Substitutions in a Minibinder Against a Bacterial Nucleoside Deaminase

The target is a bacterial nucleoside deaminase, and the site considered here poses a mixed chemical problem. Its helices present two arginines, Arg11 and Arg17, close to Ser18 and to small nonpolar residues such as Ala14, Val20 and Ala21, with His22 at the edge of that patch. Elsewhere the surface turns acidic, with Glu149 and Glu153 on a helix near the end of the chain and Glu40 on a strand. A binder therefore has to satisfy positive charge, negative charge and a shallow greasy patch at the same time.

The target sequence is: MPDQIEELMARAYALARSAVAHGNHPFGALLVKDGEILVEAENEVVTTRDVTRHAETALVAKATMELDGKTLAASTLVTSTEPCIMCCGAIHWAGIGRIVFGVRAQQMVRTFDGEYRGIPCRDVFARINPEVEINGPVLENEGLQTHAEFWPEFLGR

The binder is an 89-residue minibinder that meets this surface with its N-terminal loop, helix 1 and helix 3.

The starting binder sequence is: SLLNLSRPVRRAARRNRRRHARLYRQLERFAEKNPKLSEKELEKAFDKMLQKFLKKYGLNKDDREAARAFFDYYLPVLFVNIRHARKRQ

The two are predicted to dock like this:
Amino acid sequence: MPDQIEELMARAYALARSAVAHGNHPFGALLVKDGEILVEAENEVVTTRDVTRHAETALVAKATMELDGKTLAASTLVTSTEPCIMCCGAIHWAGIGRIVFGVRAQQMVRTFDGEYRGIPCRDVFARINPEVEINGPVLENEGLQTHAEFWPEFLGR
Amino acid sequence: SLLNLSRPVRRAARRNRRRHARLYRQLERFAEKNPKLSEKELEKAFDKMLQKFLKKYGLNKDDREAARAFFDYYLPVLFVNIRHARKRQ
Repeated sequence: MPDQIEELMARAYALARSAVAHGNHPFGALLVKDGEILVEAENEVVTTRDVTRHAETALVAKATMELDGKTLAASTLVTSTEPCIMCCGAIHWAGIGRIVFGVRAQQMVRTFDGEYRGIPCRDVFARINPEVEINGPVLENEGLQTHAEFWPEFLGR
Repeated sequence: SLLNLSRPVRRAARRNRRRHARLYRQLERFAEKNPKLSEKELEKAFDKMLQKFLKKYGLNKDDREAARAFFDYYLPVLFVNIRHARKRQ
């Protein structure tokens, strides 16, 4: 149901804002199966001093420690912003069956007049596993507000 | 909105980023240690914690305004997280 997906995305956006309040970057993610949130995560790059600790990689690390492959394959990753190529790799290795993202990466970088030089996650998965279902954007304007507030200030503009 | 802050206040927010993040974690830990306090009671305690923070770190008006803006902006985020944590318990 569209309302449930929007409610879950609103939670991912709340996690993204919480990440900023913790001193990290504005990204949040959750893993859902049968309408139940199984795992939540935030970006932890700054506080861990680990450039790879995106919300999606942090989520995958927690999920693969706690859940079996059958559960992961039946689960949906709901993430505040389109996963980068690193995070697509982590999601792929976890065997997660579906992705829903809020904000397109290209729209995020426009909040600081940038150019997105990454690969859209749909293009990554079209190559490595076309059976992964990808949906998005979802509530994109709502998600963009946090990026617009964060990136110019973080980048000193 | 944080975008409406003046340039001096935004600079103060940047230089105090770690202090503001520490305050936020202190508010979180307080709520975790006090699961039976109502949201109204938590707000009162958080206000006292903000005042203590301001006495220690709010030495000029830009620093005080930056801290108040941070607190006001992120308090609703914190209560959303508190409600979610309480549901899972």

In the starting model, binder residues Tyr24, Phe70 and Tyr74 cover the target's Ala21 region, Asn81 hydrogen-bonds to Arg11 and Ser18, and binder arginines 10, 14 and 88 pair with target glutamates. All of the structures and binding effects described here are computed predictions; none has been measured at the bench. Each variant is compared with the template, meaning the best design so far, and a variant predicted to bind better becomes the next template.

1. The first substitution is R88M, near the end of binder helix 3. With R88M introduced, the predicted affinity of the binder for the target holds steady, and the template is unchanged. Arg88 forms a salt bridge with the target's Glu40, whereas Met88 makes only slight contact with Ile37. Methionine cannot replace the charge pairing, so the likely inference is that this salt bridge contributes little to the predicted binding.

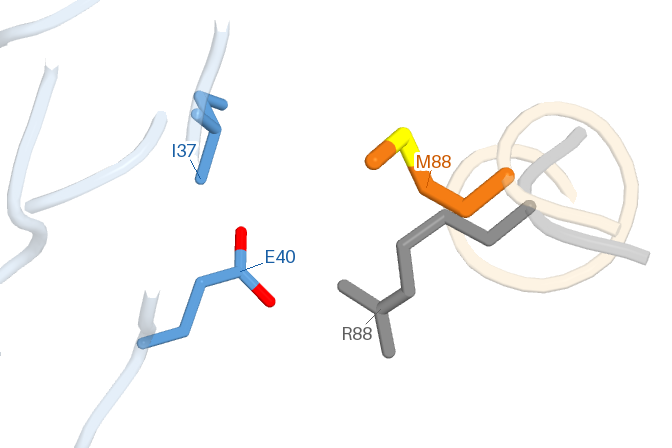
Close-up of R88M, with the old side chain in gray, the new one in orange and target residues Ile37 and Glu40 in blue. In every panel, a dashed line is a polar contact in that particular model; some don't hold up in repeat predictions, and the text doesn't count them.

2. The next variant combines F70M + Y73H + N81L, all on binder helix 3. Taken together, these substitutions appear strongly to disfavor binding in the model, so the template stays as it was. In the template, Phe70 rests against the target's Ala21, Tyr73 contacts and hydrogen-bonds to Glu149, and Asn81 hydrogen-bonds to Arg11 and Ser18. The variant has no reliable predicted placement on the target, so its new contacts cannot be read. One plausible contributor is Leu81, whose side chain cannot hydrogen-bond, but the three changes are not separated here.

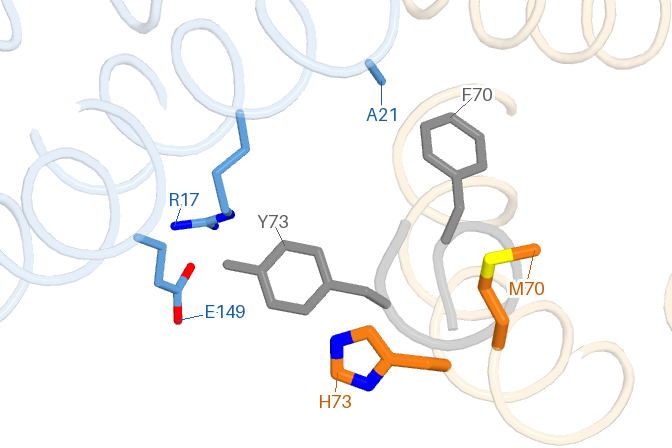
Close-up of F70M and Y73H, with the variant laid onto the earlier design's pose, beside target residues Arg17, Ala21 and Glu149.

3. This variant carries L2K + V77F + N81D, the first in the N-terminal loop and the other two on helix 3. Introducing them into the binder decreases its predicted affinity for the target by a large margin, and the template is kept. Residue 2 has no steady target contact before or after. Val77 lies against the target's Arg17 and Ser18, while Phe77 keeps only Arg17. Asp81 gains a salt bridge with Arg11 but loses Asn81's hydrogen bond to Ser18. The new salt bridge evidently does not rescue the variant. The lost contacts with Ser18 may matter, though they hardly account for so large a drop, and the share of each substitution is unknown.

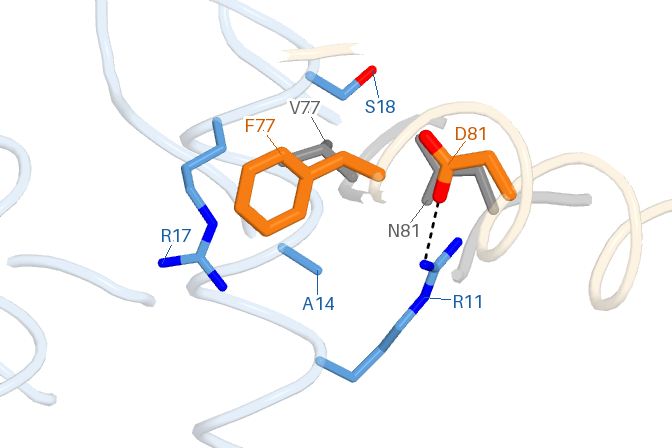
Close-up of V77F and N81D beside target residues Arg11, Ala14, Arg17 and Ser18.

4. Here the substitution is E28R, on binder helix 1. E28R is predicted to be a severe loss for binding, and the template does not change. Glu28 contacts the target's His22 and hydrogen-bonds to it. With arginine in its place, the model no longer settles on a trustworthy pose. A reasonable inference is that reversing the charge removes a favorable partner for His22, a residue that can itself carry positive charge.

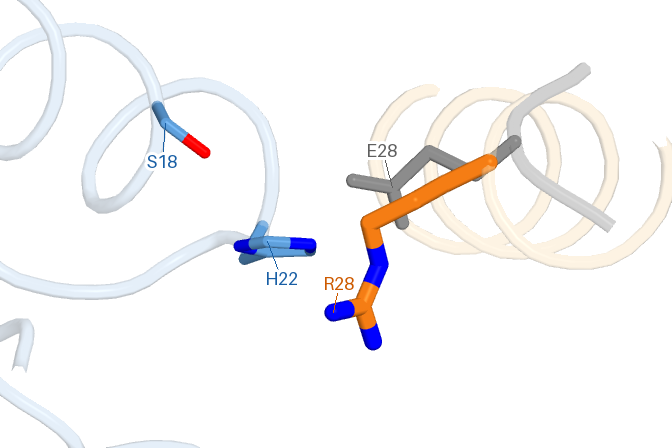
Close-up of E28R beside target residues Ser18 and His22.

5. Also on helix 1, the substitution Y24F removes a single hydroxyl group. Variant Y24F behaves as an improved binder in the predictions, and it becomes the template. Phe24 covers the target's Ala21 and His22 just as Tyr24 did, while the binder's Ser1 gains a hydrogen bond to Glu149. The tyrosine hydroxyl had no hydrogen bond to the target in the model, so losing it may simply spare the cost of burying a polar group.

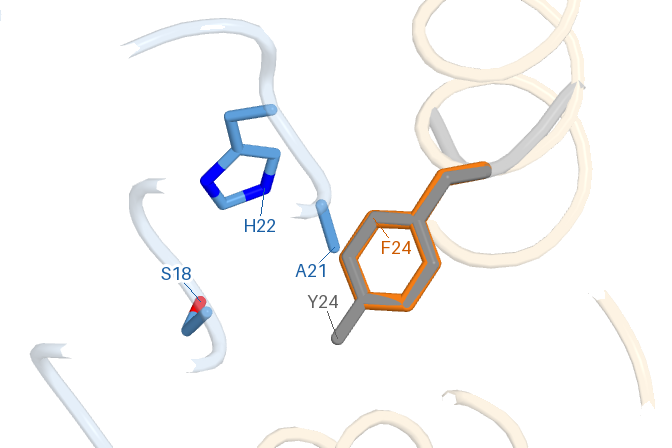
Close-up of Y24F beside target residues Ser18, Ala21 and His22.

6. A45G falls on binder helix 2, away from the interface. With A45G introduced, the binder's predicted affinity for the target holds steady, and the template is retained. Neither Ala45 nor Gly45 has a steady contact with the target. Glycine generally makes helices more flexible, but any such effect does not show in the predicted binding.

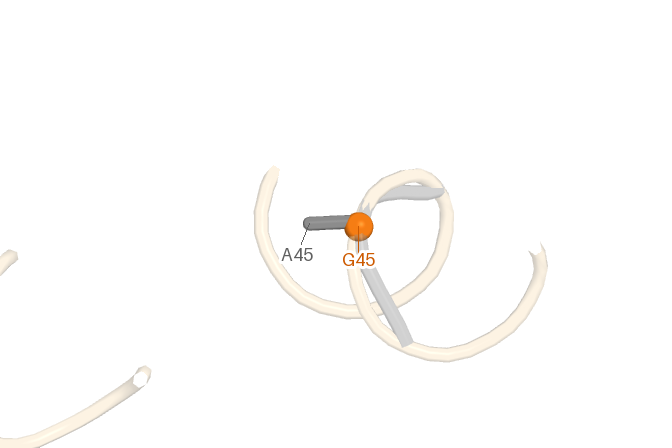
Close-up of A45G, where no target residue is close enough to be drawn.

7. Three substitutions arrive together: L3R in the N-terminal loop, A13L on helix 1 and H84Q on helix 3. Taken as a set, L3R + A13L + H84Q appears to favor binding in the model, and all three pass into the new template. Arg3 lies against the target's Glu149, as Leu3 did, but now brings a positive charge to an acidic residue. Gln84 keeps His84's contact with Arg11 and adds a hydrogen bond to it. Residue 13 has no steady target contact in either form, and the binder's Tyr74 loses its contact with Arg17. The better polar match at positions 3 and 84 may explain the gain, but no variant isolates either one.

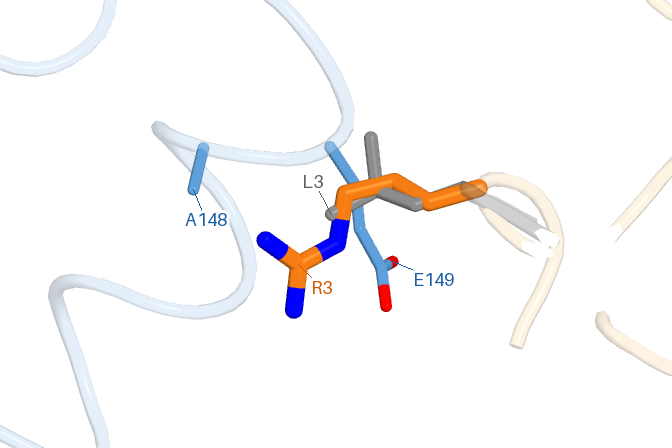
Close-up of L3R beside target residues Ala148 and Glu149.

8. L59K changes a binder loop residue that has no steady contact with the target. Introducing L59K into the binder leaves its predicted affinity for the target unchanged, so the template stands. Lys59 makes no steady contact either, which is probably why the added charge goes unnoticed.

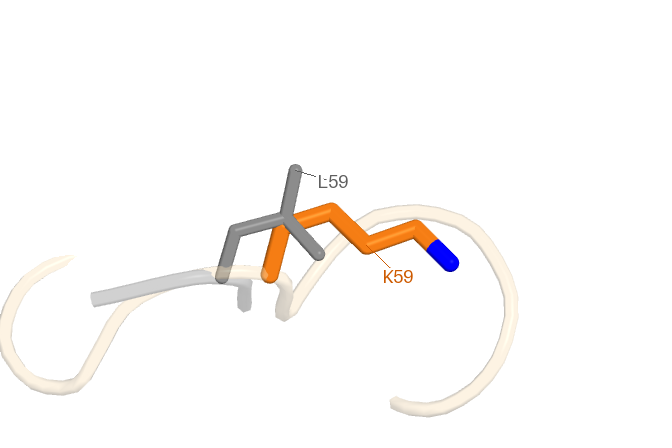
Close-up of L59K, where no target residue is close enough to be drawn.

9. This variant joins R10Q + R25Y on helix 1 with R88M on helix 3. The combination is predicted to be a heavy loss for binding, and the template is kept. Arg10 packs against the target's Glu153 and forms a salt bridge with it, whereas Gln10 has only a faint contact there. Tyr25 remains against His22, as Arg25 was. Met88 loses the pairing with Glu40, and the binder's Gln84 loses its hydrogen bond to Arg11. Because R88M alone was predicted neutral in the starting design, the lost charge at position 10 is a reasonable suspect, but position 25 cannot be excluded.

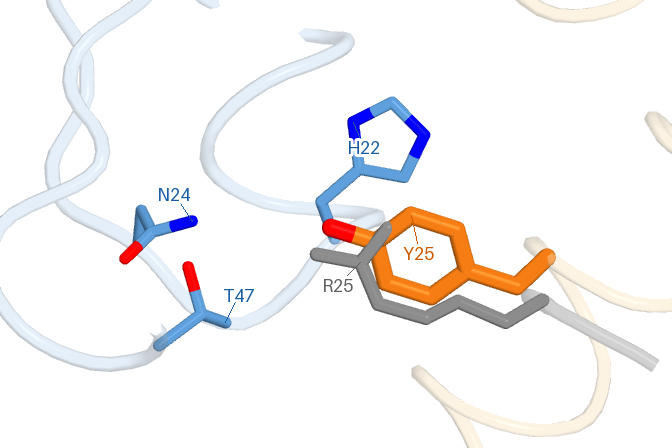
Close-up of R25Y beside target residues His22, Asn24 and Thr47.

10. A21S + R25V on helix 1 are combined with R88L on helix 3. Variant A21S + R25V + R88L behaves as a compromised binder in the predictions, and the template remains. Ser21 replaces Ala21's contact with the target's His22 by side-chain hydrogen bonds to the backbone of target residues Ala21 and Gly23. Val25 scarcely reaches His22, and Leu88 loses the salt bridge with Glu40. Elsewhere, binder residues Tyr73 and Tyr74 come to rest on Arg17, and Gln84 exchanges its hydrogen bond to Arg11 for a contact with Glu40. The contacts show gains as well as losses and do not identify which substitution is responsible.

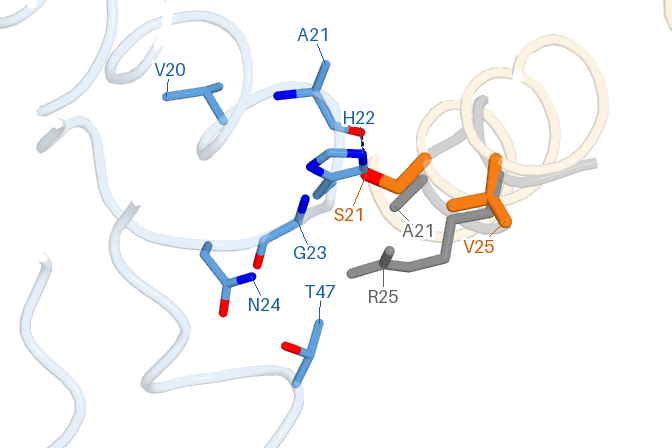
Close-up of A21S and R25V beside target residues Val20, Ala21, His22, Gly23, Asn24 and Thr47.

11. V77Q returns to position 77 on helix 3. With V77Q introduced, the predicted affinity of the binder for the target holds steady, and the template does not change. Val77 sits against the target's Arg17 and Ser18. Gln77 keeps both contacts, adds Ala14, and hydrogen-bonds to Arg17 and to the backbone of Ala14. The backbone of the binder's Leu2 also gains a hydrogen bond to Glu149. Against this, Phe70 loses its contact with Ala21 and Tyr73 its hydrogen bond to Glu149. The simplest inference is that the gains and losses offset one another.

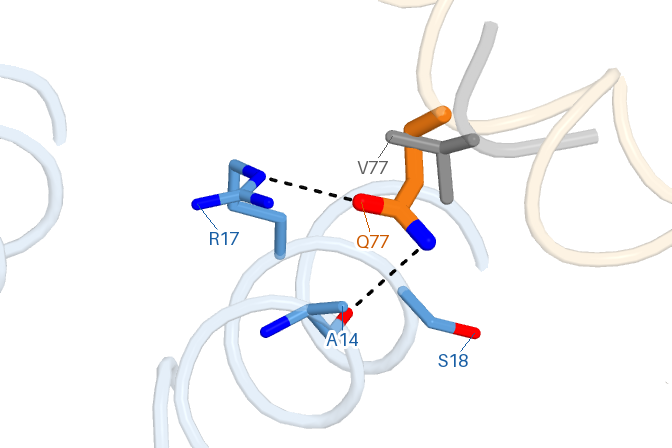
Close-up of V77Q beside target residues Ala14, Arg17 and Ser18.

12. R14S shortens a side chain on helix 1 and removes its charge. Taken on its own, R14S appears to be binding-neutral in the model, and the template is retained. Arg14 paired with the target's Glu153 in the starting design, but in the current template it only grazes Glu153 and Gly156. Ser14 likewise just reaches Glu153, so there is little to lose. Tyr74 regains its contact with Arg17, while Gln84 loses its hydrogen bond to Arg11.

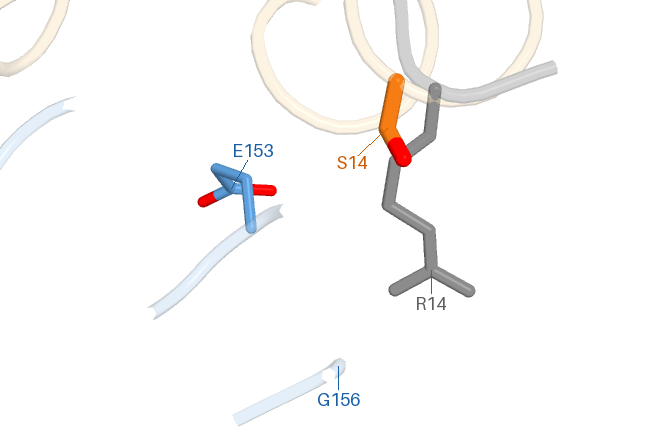
Close-up of R14S beside target residues Glu153 and Gly156.

13. F24M revisits position 24 on helix 1, this time replacing the aromatic ring with a flexible chain. Introducing F24M into the binder sharply decreases its predicted affinity for the target, and the template stays. Phe24 covers both Ala21 and His22 of the target; Met24 keeps Ala21 but loses His22. Gln84 also loses its hydrogen bond to Arg11. Since both tyrosine and phenylalanine hold the pair of contacts, the flat aromatic ring is probably what this spot needs.

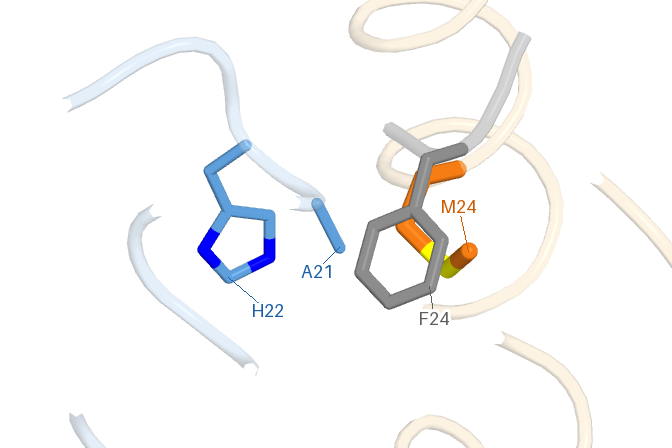
Close-up of F24M beside target residues Ala21 and His22.

14. V80S places a small polar side chain on helix 3. V80S is a gain for binding in the predictions, and it enters the template. Val80 has no steady contact with the target, whereas Ser80 hydrogen-bonds to Arg11. Asn81 also gains a hydrogen bond to Arg11 and Tyr74 a contact with Arg17, although Gln84 gives up its own hydrogen bond to Arg11. Serine likely helps by offering Arg11 a polar partner that valine cannot.

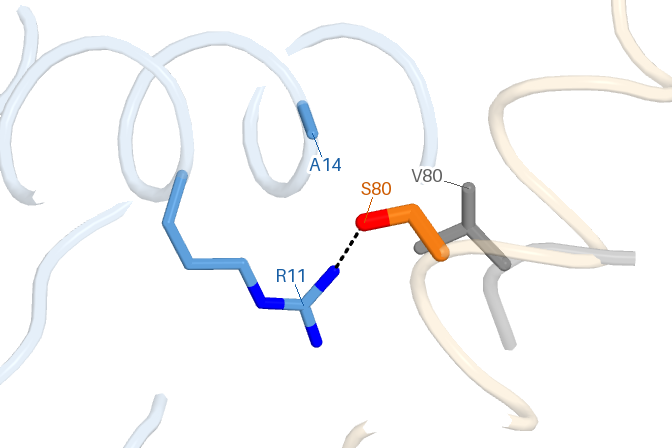
Close-up of V80S beside target residues Arg11 and Ala14.

15. Y74D replaces a large aromatic residue on helix 3 with a small acidic one. Variant Y74D behaves as a badly compromised binder in the predictions, leaving the template in place. Tyr74 covers the target's Arg17 and Ala21, but the variant has no dependable predicted pose. Aspartate could in principle attract Arg17, yet it cannot supply the broad nonpolar surface of tyrosine, which is the likelier reason for the collapse.

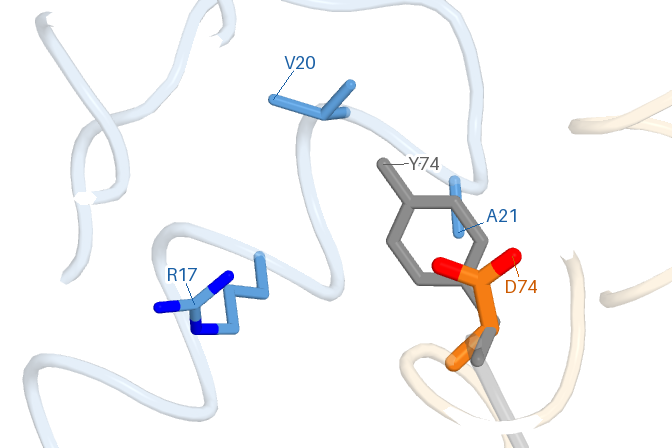
Close-up of Y74D, with the variant laid onto the earlier design's pose, beside target residues Arg17, Val20 and Ala21.

16. R25K on helix 1 exchanges one positively charged side chain for another. With R25K introduced, the binder's predicted affinity for the target holds steady, and the template is unchanged. Arg25 hydrogen-bonds to the backbone of the target's His22, while Lys25 hardly reaches that residue. That hydrogen bond therefore seems to add little to the predicted binding.

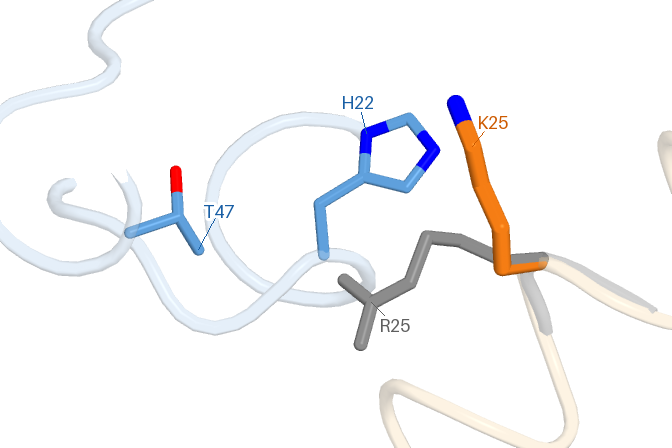
Close-up of R25K beside target residues His22 and Thr47.

The best design overall is thus the variant from paragraph 14, which carries Y24F, L3R + A13L + H84Q and V80S. It is predicted to bind far better than the starting binder.

The final binder sequence is: SLRNLSRPVRRALRRNRRRHARLFRQLERFAEKNPKLSEKELEKAFDKMLQKFLKKYGLNKDDREAARAFFDYYLPVLFSNIRQARKRQ

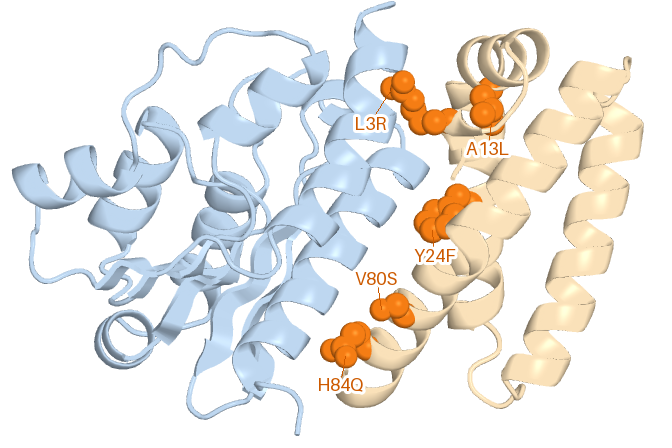
The whole final complex, with the target in pale blue, the binder in pale orange and the side chains that differ from the start as orange spheres.

For this target, the predictions favor a binder built around the patch at Ala21 and His22. Position 24 should be aromatic, with phenylalanine preferred to tyrosine and methionine avoided. Position 74 should keep its tyrosine over Arg17 and Ala21, since aspartate fails there. Position 28 should keep the glutamate that faces His22, and arginine should be avoided.

Around Arg11, the predictions favor polar side chains without a charge. Serine at position 80 is the clearest case. Asparagine at position 81 is worth keeping, because both leucine and aspartate there belonged to variants that lost heavily, though always alongside other changes. Glutamine at 84 came in with a helpful set, but its hydrogen bond to Arg11 comes and goes without tracking the outcome.

Toward the acidic residues, positive charge looks sensible but is not equally important everywhere. Arg3 near Glu149 arrived with a gain, and losing Arg10 opposite Glu153 accompanied a large loss; neither effect is isolated. Position 14 tolerates serine, and position 88 tolerated methionine when changed alone in the starting design. Position 25 accepts either arginine or lysine, while tyrosine and valine there appeared only in losing combinations. Position 77 accepts valine or glutamine, with phenylalanine in doubt. Positions 45 and 59, away from the interface, tolerated the single changes tried, so they offer little leverage on binding.